# Mutating a minibinder against Stigma-specific STIG1-like protein 1

The target is Stigma-specific STIG1-like protein 1 from Mesangiospermae.

Target sequence: MYILHESEEPSSLRGASRFLAQHKPKIQLSCNKLPRICRSKGSPGPDCCKKKCVNVSTDRLNCGMCGNKCKYSQICCQGKCINPSFDKRNCGGCSKRCKKGEFCSYGMCNYA

Starting binder: SLEDLYDKRDFHQQAIRIVKRQIRGLPKGSRKAARIRRMLQRILRMLKRKLRQTRREIRRALQ

Co-folded model of the target and the binder:
Amino acid sequence: MYILHESEEPSSLRGASRFLAQHKPKIQLSCNKLPRICRSKGSPGPDCCKKKCVNVSTDRLNCGMCGNKCKYSQICCQGKCINPSFDKRNCGGCSKRCKKGEFCSYGMCNYA
Amino acid sequence: SLEDLYDKRDFHQQAIRIVKRQIRGLPKGSRKAARIRRMLQRILRMLKRKLRQTRREIRRALQ
């Protein structure tokens, strides 16, 4: 086998590897060109919106999809904008359900 | 932004309507209901104050 990777090799592969690590191509600066960077360690979320890694399941500025900004006093729960002040399924926070027959008022469950 | 202020106004308007409906739906003659009514009335006063403040902010933004 001719090649076996003999086309080759500088006297130090370590030098080549260090050079590459120090000279990152510009095209790898943003998730719009390489979406996989949003799934790497330390990423704030798996989704790419306007060159930023976000989580559309929890980000109120990109709730459910890029650019879907929740309204005043809404939060993003599982990709949906909800109002924690009055939504009895999310009273005071995501997935905080009031009991049957209760109402939610300003984040607190009260009987009806 | 002005759009954010309109959202804030709309929230407080709707919240006032909801709280008023909750007060009307409380049973009479119960100590627990009376306590909840007083809490909701405090919330209603706060919401009315915040709506007035938001309306002032909108007026300033339009000048």

All structures and changes in binding described here come from prediction, not measurement.

## The binder's two helices

Round 1 mutates the starting binder, the first parent, from Gly25 to Val and Ala33 to Leu, and the predicted effect is negative. Val25, in helix 1, gains contact with the target's Phe103, but the binder's Leu40 loses its own. In helix 2, the backbone hydrogen bond from position 33 to the target's Tyr111 disappears. These losses may outweigh the gain, and the parent stays.

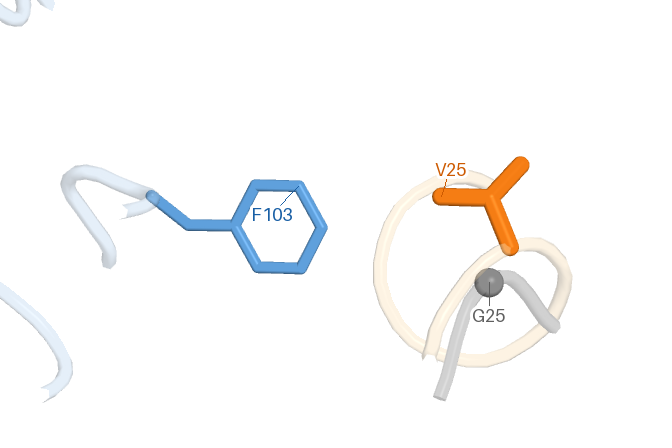
Gly25 to Val beside the target's Phe103, with the old side chain gray, the new one orange and target residues blue. Only one of the repeated predictions is pictured each time, with dashes for its possible hydrogen bonds; only those that persist from model to model count as bonds in the text.

Round 2 changes Phe11 to Met and Ala15 to Trp, which scores far below the parent. Phe11 lies against the target's Tyr72, Ser73, Asn83 and Phe86, and Ala15 also meets Phe86. The variant cannot be placed reliably, so its contacts are unknown. Tryptophan may be too large for a space that holds a methyl group.

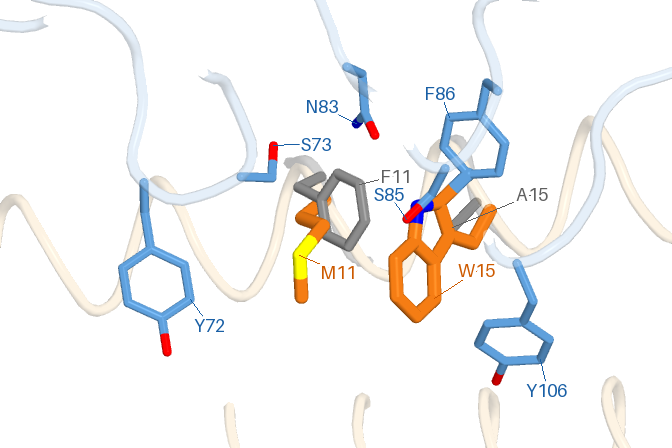
Phe11 to Met and Ala15 to Trp near the target's Tyr72, Ser73, Asn83 and Phe86.

In round 3, His12 to Trp with Ala33 to Tyr is strongly disfavored by the calculation. Trp12 keeps histidine's contact with the target's Tyr72. Tyr33 gives up the backbone bond to the target's Tyr111, instead resting against Tyr111 and Ala112 and hydrogen bonding to the Ala112 backbone. The binder's Asp7 and Ile36 lose contact with the target's Lys71 and Asn110, respectively, suggesting that the larger rings disturb the fit.

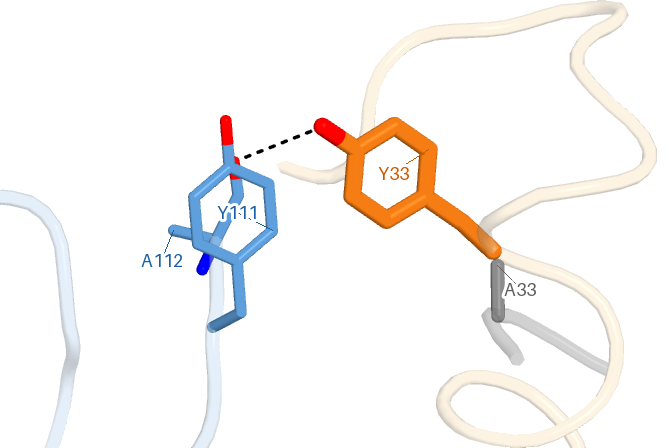
Ala33 to Tyr beside the target's Tyr111 and Ala112.

Round 4 brings Lys32 to Arg and Leu47 to Phe, both in helix 2, and comes out ahead in the prediction. Arg32 keeps lysine's contact with the target's Tyr111 and adds a hydrogen bond to its backbone. Where Leu47 reaches only the target's Tyr106, Phe47 also reaches Phe86, plausibly because a broad ring can bridge the two aromatics. Either mutation could be responsible, and both enter the new parent.

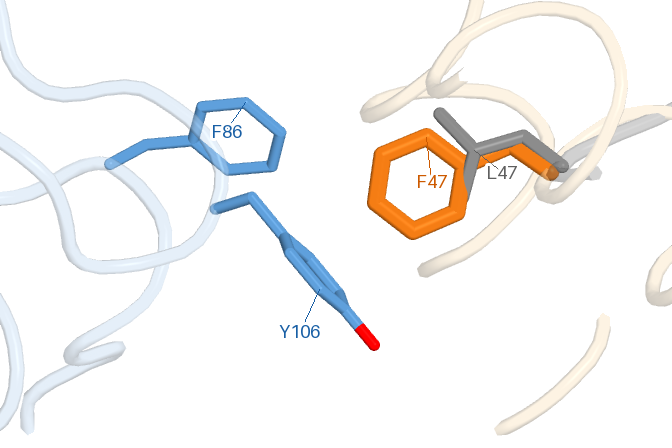
Leu47 to Phe with the target's Phe86 and Tyr106.

Round 5, Ala15 to Ser with Ile36 to Thr, is predicted to boost binding. Ser15 meets the target's Phe86 as alanine does. Ile36 only grazes the target, whereas Thr36 settles against its Phe103 and hydrogen bonds to the Tyr111 backbone. Threonine may suit this spot by offering both a methyl and a hydroxyl. The binder's Leu26 and Met39 gain contacts with the target's Ala112 and Asn110, respectively, while Phe11 leaves the target's Phe86. Both mutations carry forward.

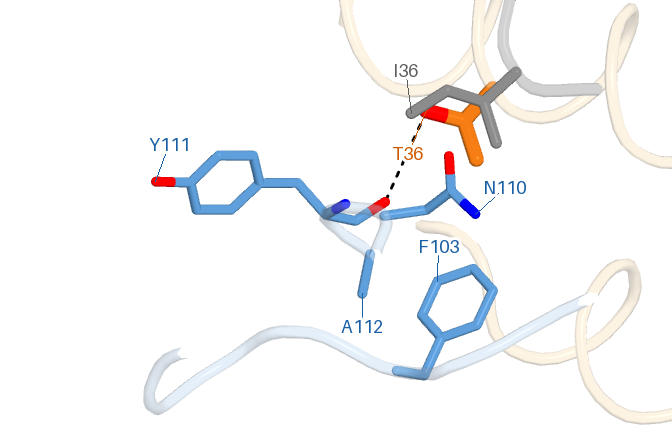
Ile36 to Thr among the target's Phe103, Asn110, Tyr111 and Ala112.

## Around the target's Phe103–Ser105 strand

Round 6 pairs Asp4 to Trp with Gln22 to Ile, and the predicted effect is strongly negative. Trp4 trades a salt bridge with the target's Lys69 for contact with Arg60 and Tyr72. Gln22, in helix 1, leans on the target's Phe103 and hydrogen bonds to Ser105 and the Cys104 backbone. Isoleucine keeps only the Phe103 contact. Both positions lose polar pairings, which hydrophobic surface apparently fails to replace.

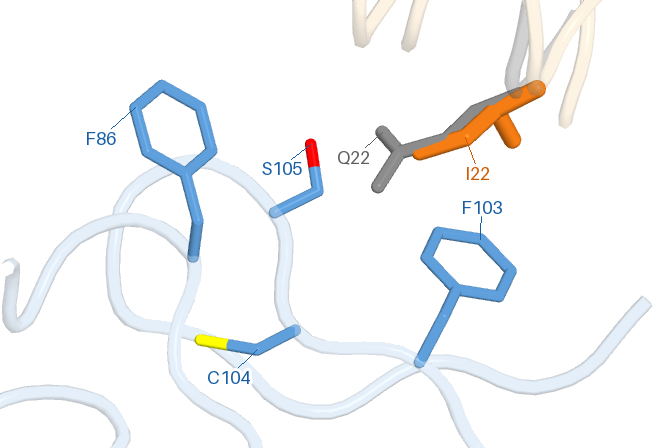
Gln22 to Ile near the target's Phe103, Cys104 and Ser105.

With Lys8 to Ala and Ile43 to Ala, round 7 falls far behind in the prediction. Ala8 still touches the target's Tyr72, but Ala43, in helix 2, no longer reaches Tyr106. Lost hydrophobic packing against that ring is a likely cost, although the shortened lysine may contribute.

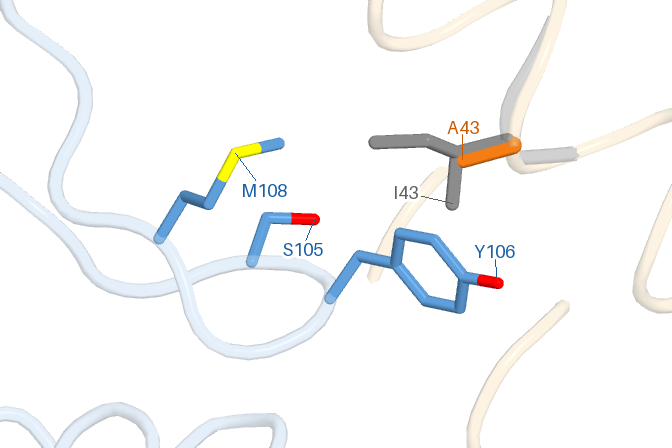
Ile43 to Ala near the target's Ser105, Tyr106 and Met108.

Round 8 introduces Gln22 to His and Leu40 to Phe, which are predicted to diminish binding sharply. In the parent, both residues touch the target's Phe103, one from each helix. The modelled placement of the variant is too uncertain to read. Two new rings might crowd this shared site.

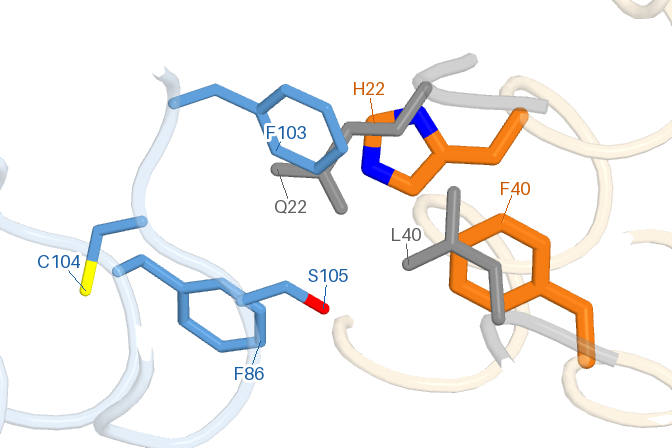
Gln22 to His and Leu40 to Phe around the target's Phe103, Cys104 and Ser105.

In round 9, Asp7 to Glu and Gln22 to Met score far below the parent. Asp7 only brushes the target's Lys71 and Tyr72, while the longer Glu7 hydrogen bonds to the Tyr72 backbone. Met22 stays against the target's Phe103 but loses the bonds to Cys104 and Ser105. Methionine resembles glutamine in length, so the missing amide is a reasonable suspect.

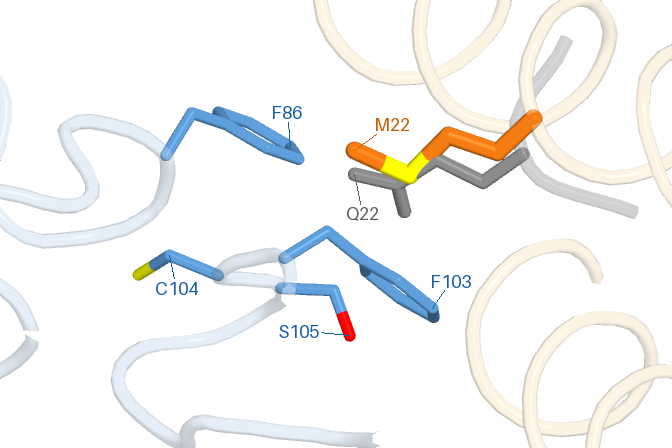
Gln22 to Met beside the target's Phe103, Cys104 and Ser105.

## The faces of the binder's helix 1

Round 10 makes Phe11 to Ala and Gln14 to Glu, and the calculation favors the pair. Phe11 now touches the target's Tyr72 and Ser73, and Ala11 keeps only Tyr72. However, the binder's Asp7 gains contact with Tyr72 and a hydrogen bond to its backbone, so removing the ring may let the helix seat better. Position 14 has no lasting target contact in either form, though its new charge could matter. This variant becomes the parent.

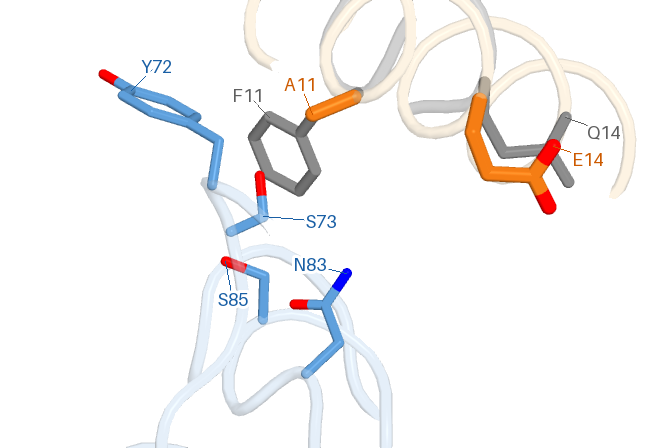
Phe11 to Ala and Gln14 to Glu, with the target's Tyr72, Ser73, Asn83 and Ser85.

Round 11, Lys20 to Gln in helix 1 with Arg31 to Ala in helix 2, has an essentially neutral predicted effect. Neither position engages the target before or after, which probably explains why their positive charges seem dispensable. The parent is retained.

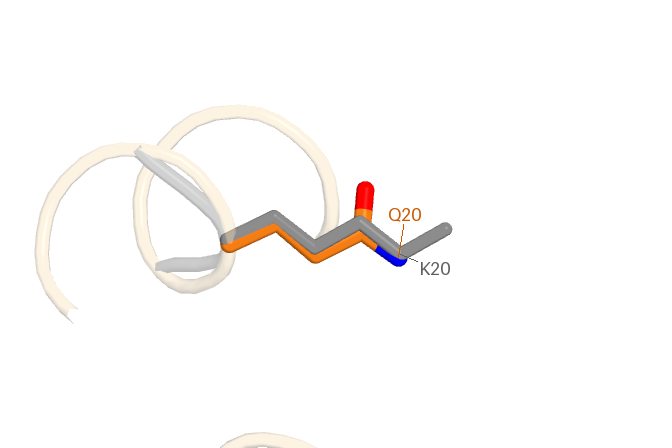
Lys20 to Gln, with no target residue near enough to draw.

Ala11 to Trp and Ser15 to Ala put round 12 behind in the prediction. Trp11 extends beyond the target's Tyr72 to Ser73, Ser85 and Phe86, while Ala15 keeps serine's contact with Phe86. The broader footprint does not pay off. This fits a preference for a small residue at 11, though losing the serine hydroxyl could also count.

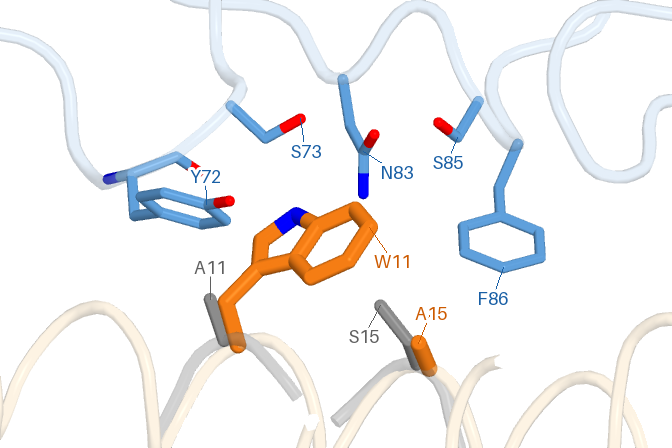
Ala11 to Trp and Ser15 to Ala near the target's Tyr72, Ser73, Ser85 and Phe86.

## Around the target's Phe86 and Tyr106

Round 13 combines Gln22 to Met with Ile43 to Met and is heavily disfavored by the calculation. Met22 touches the target's Phe86 as well as Phe103, but again lacks glutamine's hydrogen bonds. Met43 keeps the target's Tyr106 and adds Phe86 and Ser105. The extra packing seems a poor exchange for the polar bonds, and a flexible methionine may fit less well than branched isoleucine.

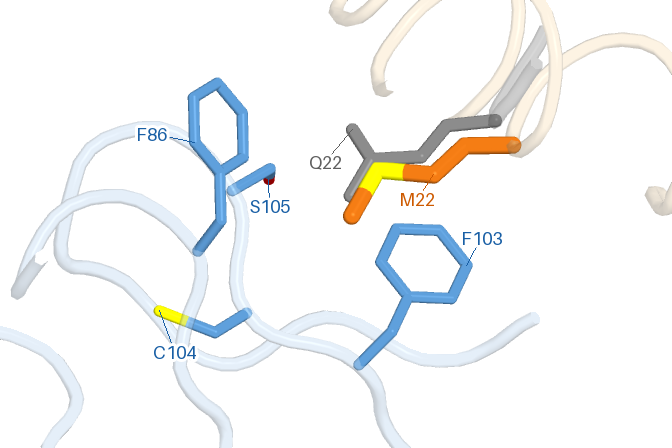
Gln22 to Met with the target's Phe86, Phe103, Cys104 and Ser105.

In round 14, Val19 to Thr and Gln53 to Glu score about level with the parent, which stays. Val19 rests against the target's Phe86, while the similarly shaped but more polar Thr19 only skims it. Position 53, in helix 2, stays clear of the target. The valine contact therefore appears to contribute little.

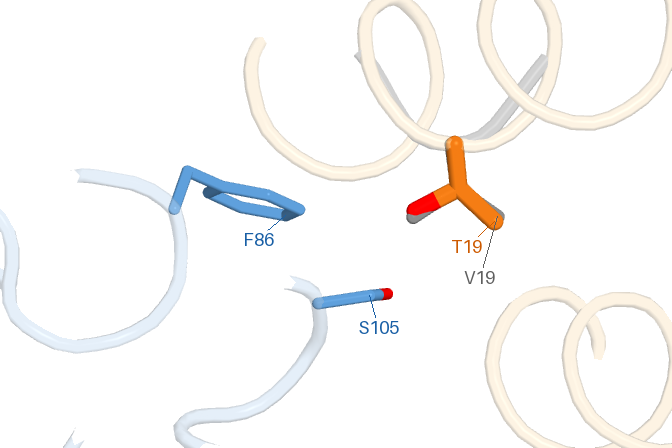
Val19 to Thr near the target's Phe86 and Ser105.

Round 15 tries Gln22 to His with Leu40 to Val, and the predicted effect is negative. His22 touches the target's Phe86 and Phe103 but makes neither of glutamine's hydrogen bonds, perhaps because its ring holds the polar atoms in other positions. Val40 preserves the Phe103 contact, and the binder's Ile43 gains one with the target's Ser105. Since His22 also appears in round 8, valine seems better tolerated than phenylalanine at 40, although the parents differ.

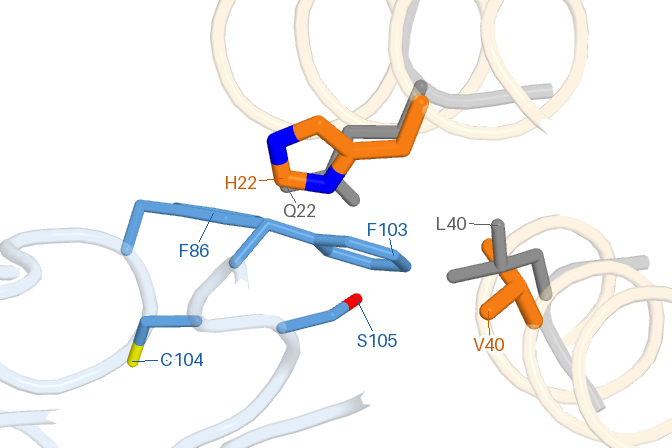
Gln22 to His and Leu40 to Val with the target's Phe86, Phe103, Cys104 and Ser105.

Round 16, Ala11 to Arg with Met39 to Phe, is predicted to diminish binding greatly. In the parent, Ala11 meets the target's Tyr72 and Met39 meets its Asn110. No dependable binding arrangement emerges for the variant. Arginine might bring unwelcome bulk and positive charge near the target's Lys71, but the phenylalanine could equally be responsible.

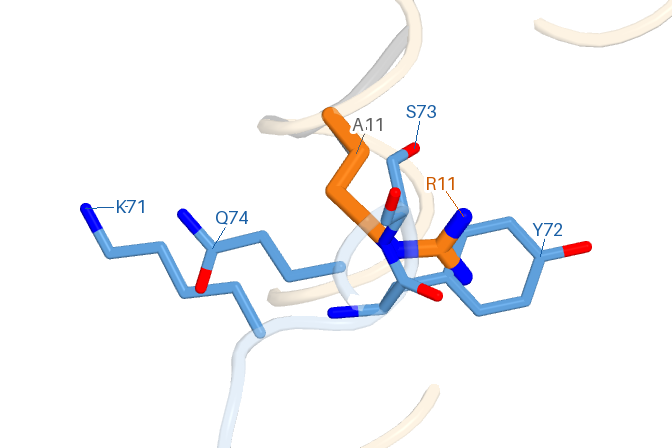
Ala11 to Arg, overlaid on the parent's pose, near the target's Lys71, Tyr72, Ser73 and Gln74.

For round 17, Ser15 to Thr and Met46 to Lys come out far behind in the prediction. Thr15 still touches the target's Phe86, and Lys46 keeps methionine's contact with Tyr106 while adding a hydrogen bond to it. However, the binder's Phe47 loses contact with Phe86. The added methyl at 15 may crowd that ring, or a charge at 46 may be costly beside an aromatic surface.

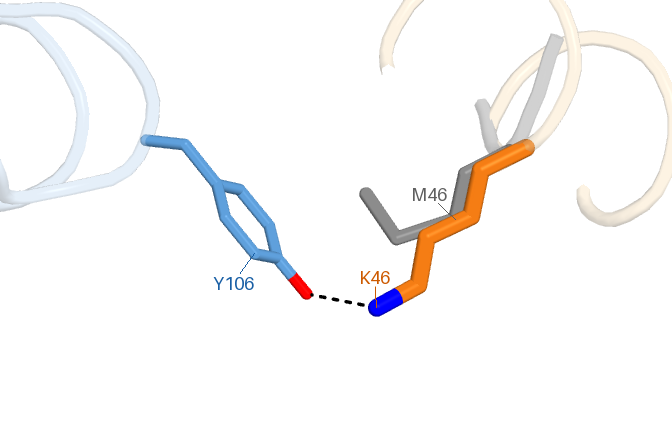
Met46 to Lys beside the target's Tyr106.

Round 18 changes Gln22 to Arg and Ile43 to Val, scoring far below the parent. Arg22 keeps the contact with the target's Phe103 and the bonds to Cys104 and Ser105, and also touches Phe86 and bonds to its backbone. Val43 still meets the target's Tyr106. These contacts do not explain the drop. Partly burying arginine's charge or shortening the isoleucine may carry a cost, so hydrogen bonds at 22 are no guarantee.

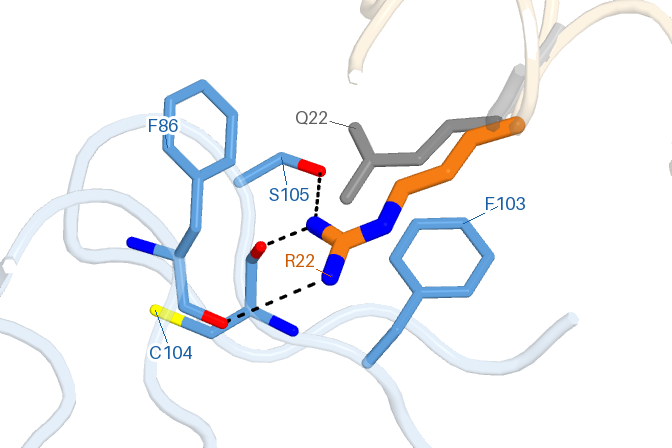
Gln22 to Arg among the target's Phe86, Phe103, Cys104 and Ser105.

In round 19, Gln22 to Leu with Arg32 to Lys is disfavored by the calculation. Leu22 retains contact with the target's Phe103 but cannot make glutamine's side-chain hydrogen bonds. Position 32 rests against the target's Tyr111 as either residue, and arginine's earlier backbone bond is already absent in this parent. The glutamine is thus the likelier loss.

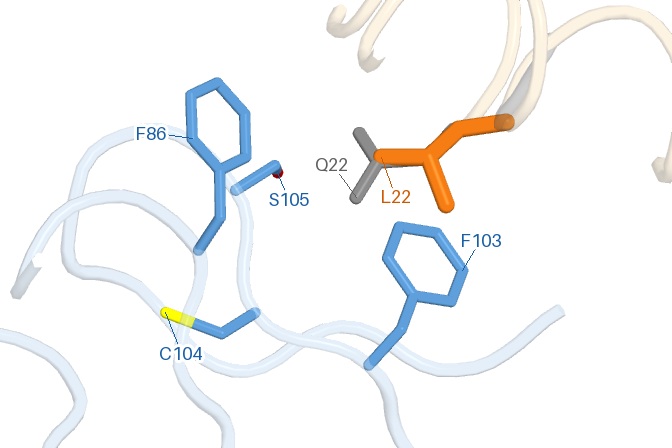
Gln22 to Leu near the target's Phe103, Cys104 and Ser105.

## The whole interface

The best design is the parent from round 10, carrying Phe11 to Ala, Gln14 to Glu, Ala15 to Ser, Lys32 to Arg, Ile36 to Thr and Leu47 to Phe. It scores far above the starting binder, and its interface is predicted with confidence.

Final binder: SLEDLYDKRDAHQESIRIVKRQIRGLPKGSRRAARTRRMLQRILRMFKRKLRQTRREIRRALQ

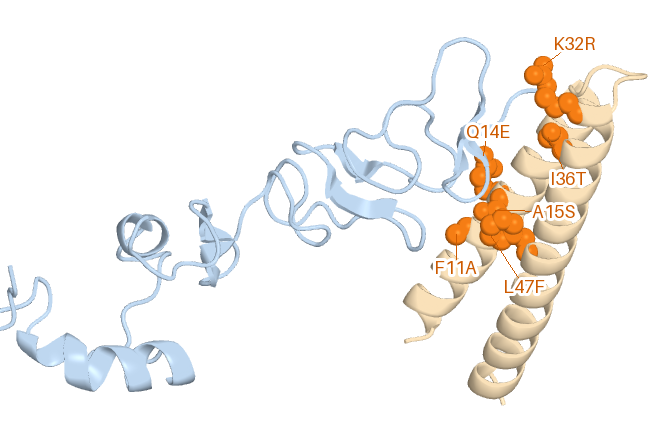
The final complex, with the target pale blue, the binder pale orange and side chains that differ from the start shown as orange spheres.

Because mutations come in pairs, each positional preference is an inference. The predictions most consistently favor glutamine at binder position 22, a neutral amide that bonds to the target's Ser105 and Cys104 backbone while lying against Phe103. Every variant with a hydrophobic, aromatic or charged replacement falls behind.

On helix 2, they favor hydrophobic side chains around the target's aromatic rings: Leu40 against Phe103, Ile43 and Met46 against Tyr106, and Phe47 spanning Tyr106 and Phe86. Near the target's Tyr111, the favored arrangement has Arg32 alongside the ring and a small, polar Thr36 bonding to the backbone.

On helix 1, they favor small residues at 11 and 15, facing the target's Tyr72 and Phe86, with Asp4 paired to its Lys69 and Asp7 bonded to its Tyr72 backbone. Binder positions 20, 31 and 53 appear tolerant. The predictions argue against bulk at 11, 15 and 33, against replacing Ile43, and against trading well-placed polar interactions for a larger contact surface.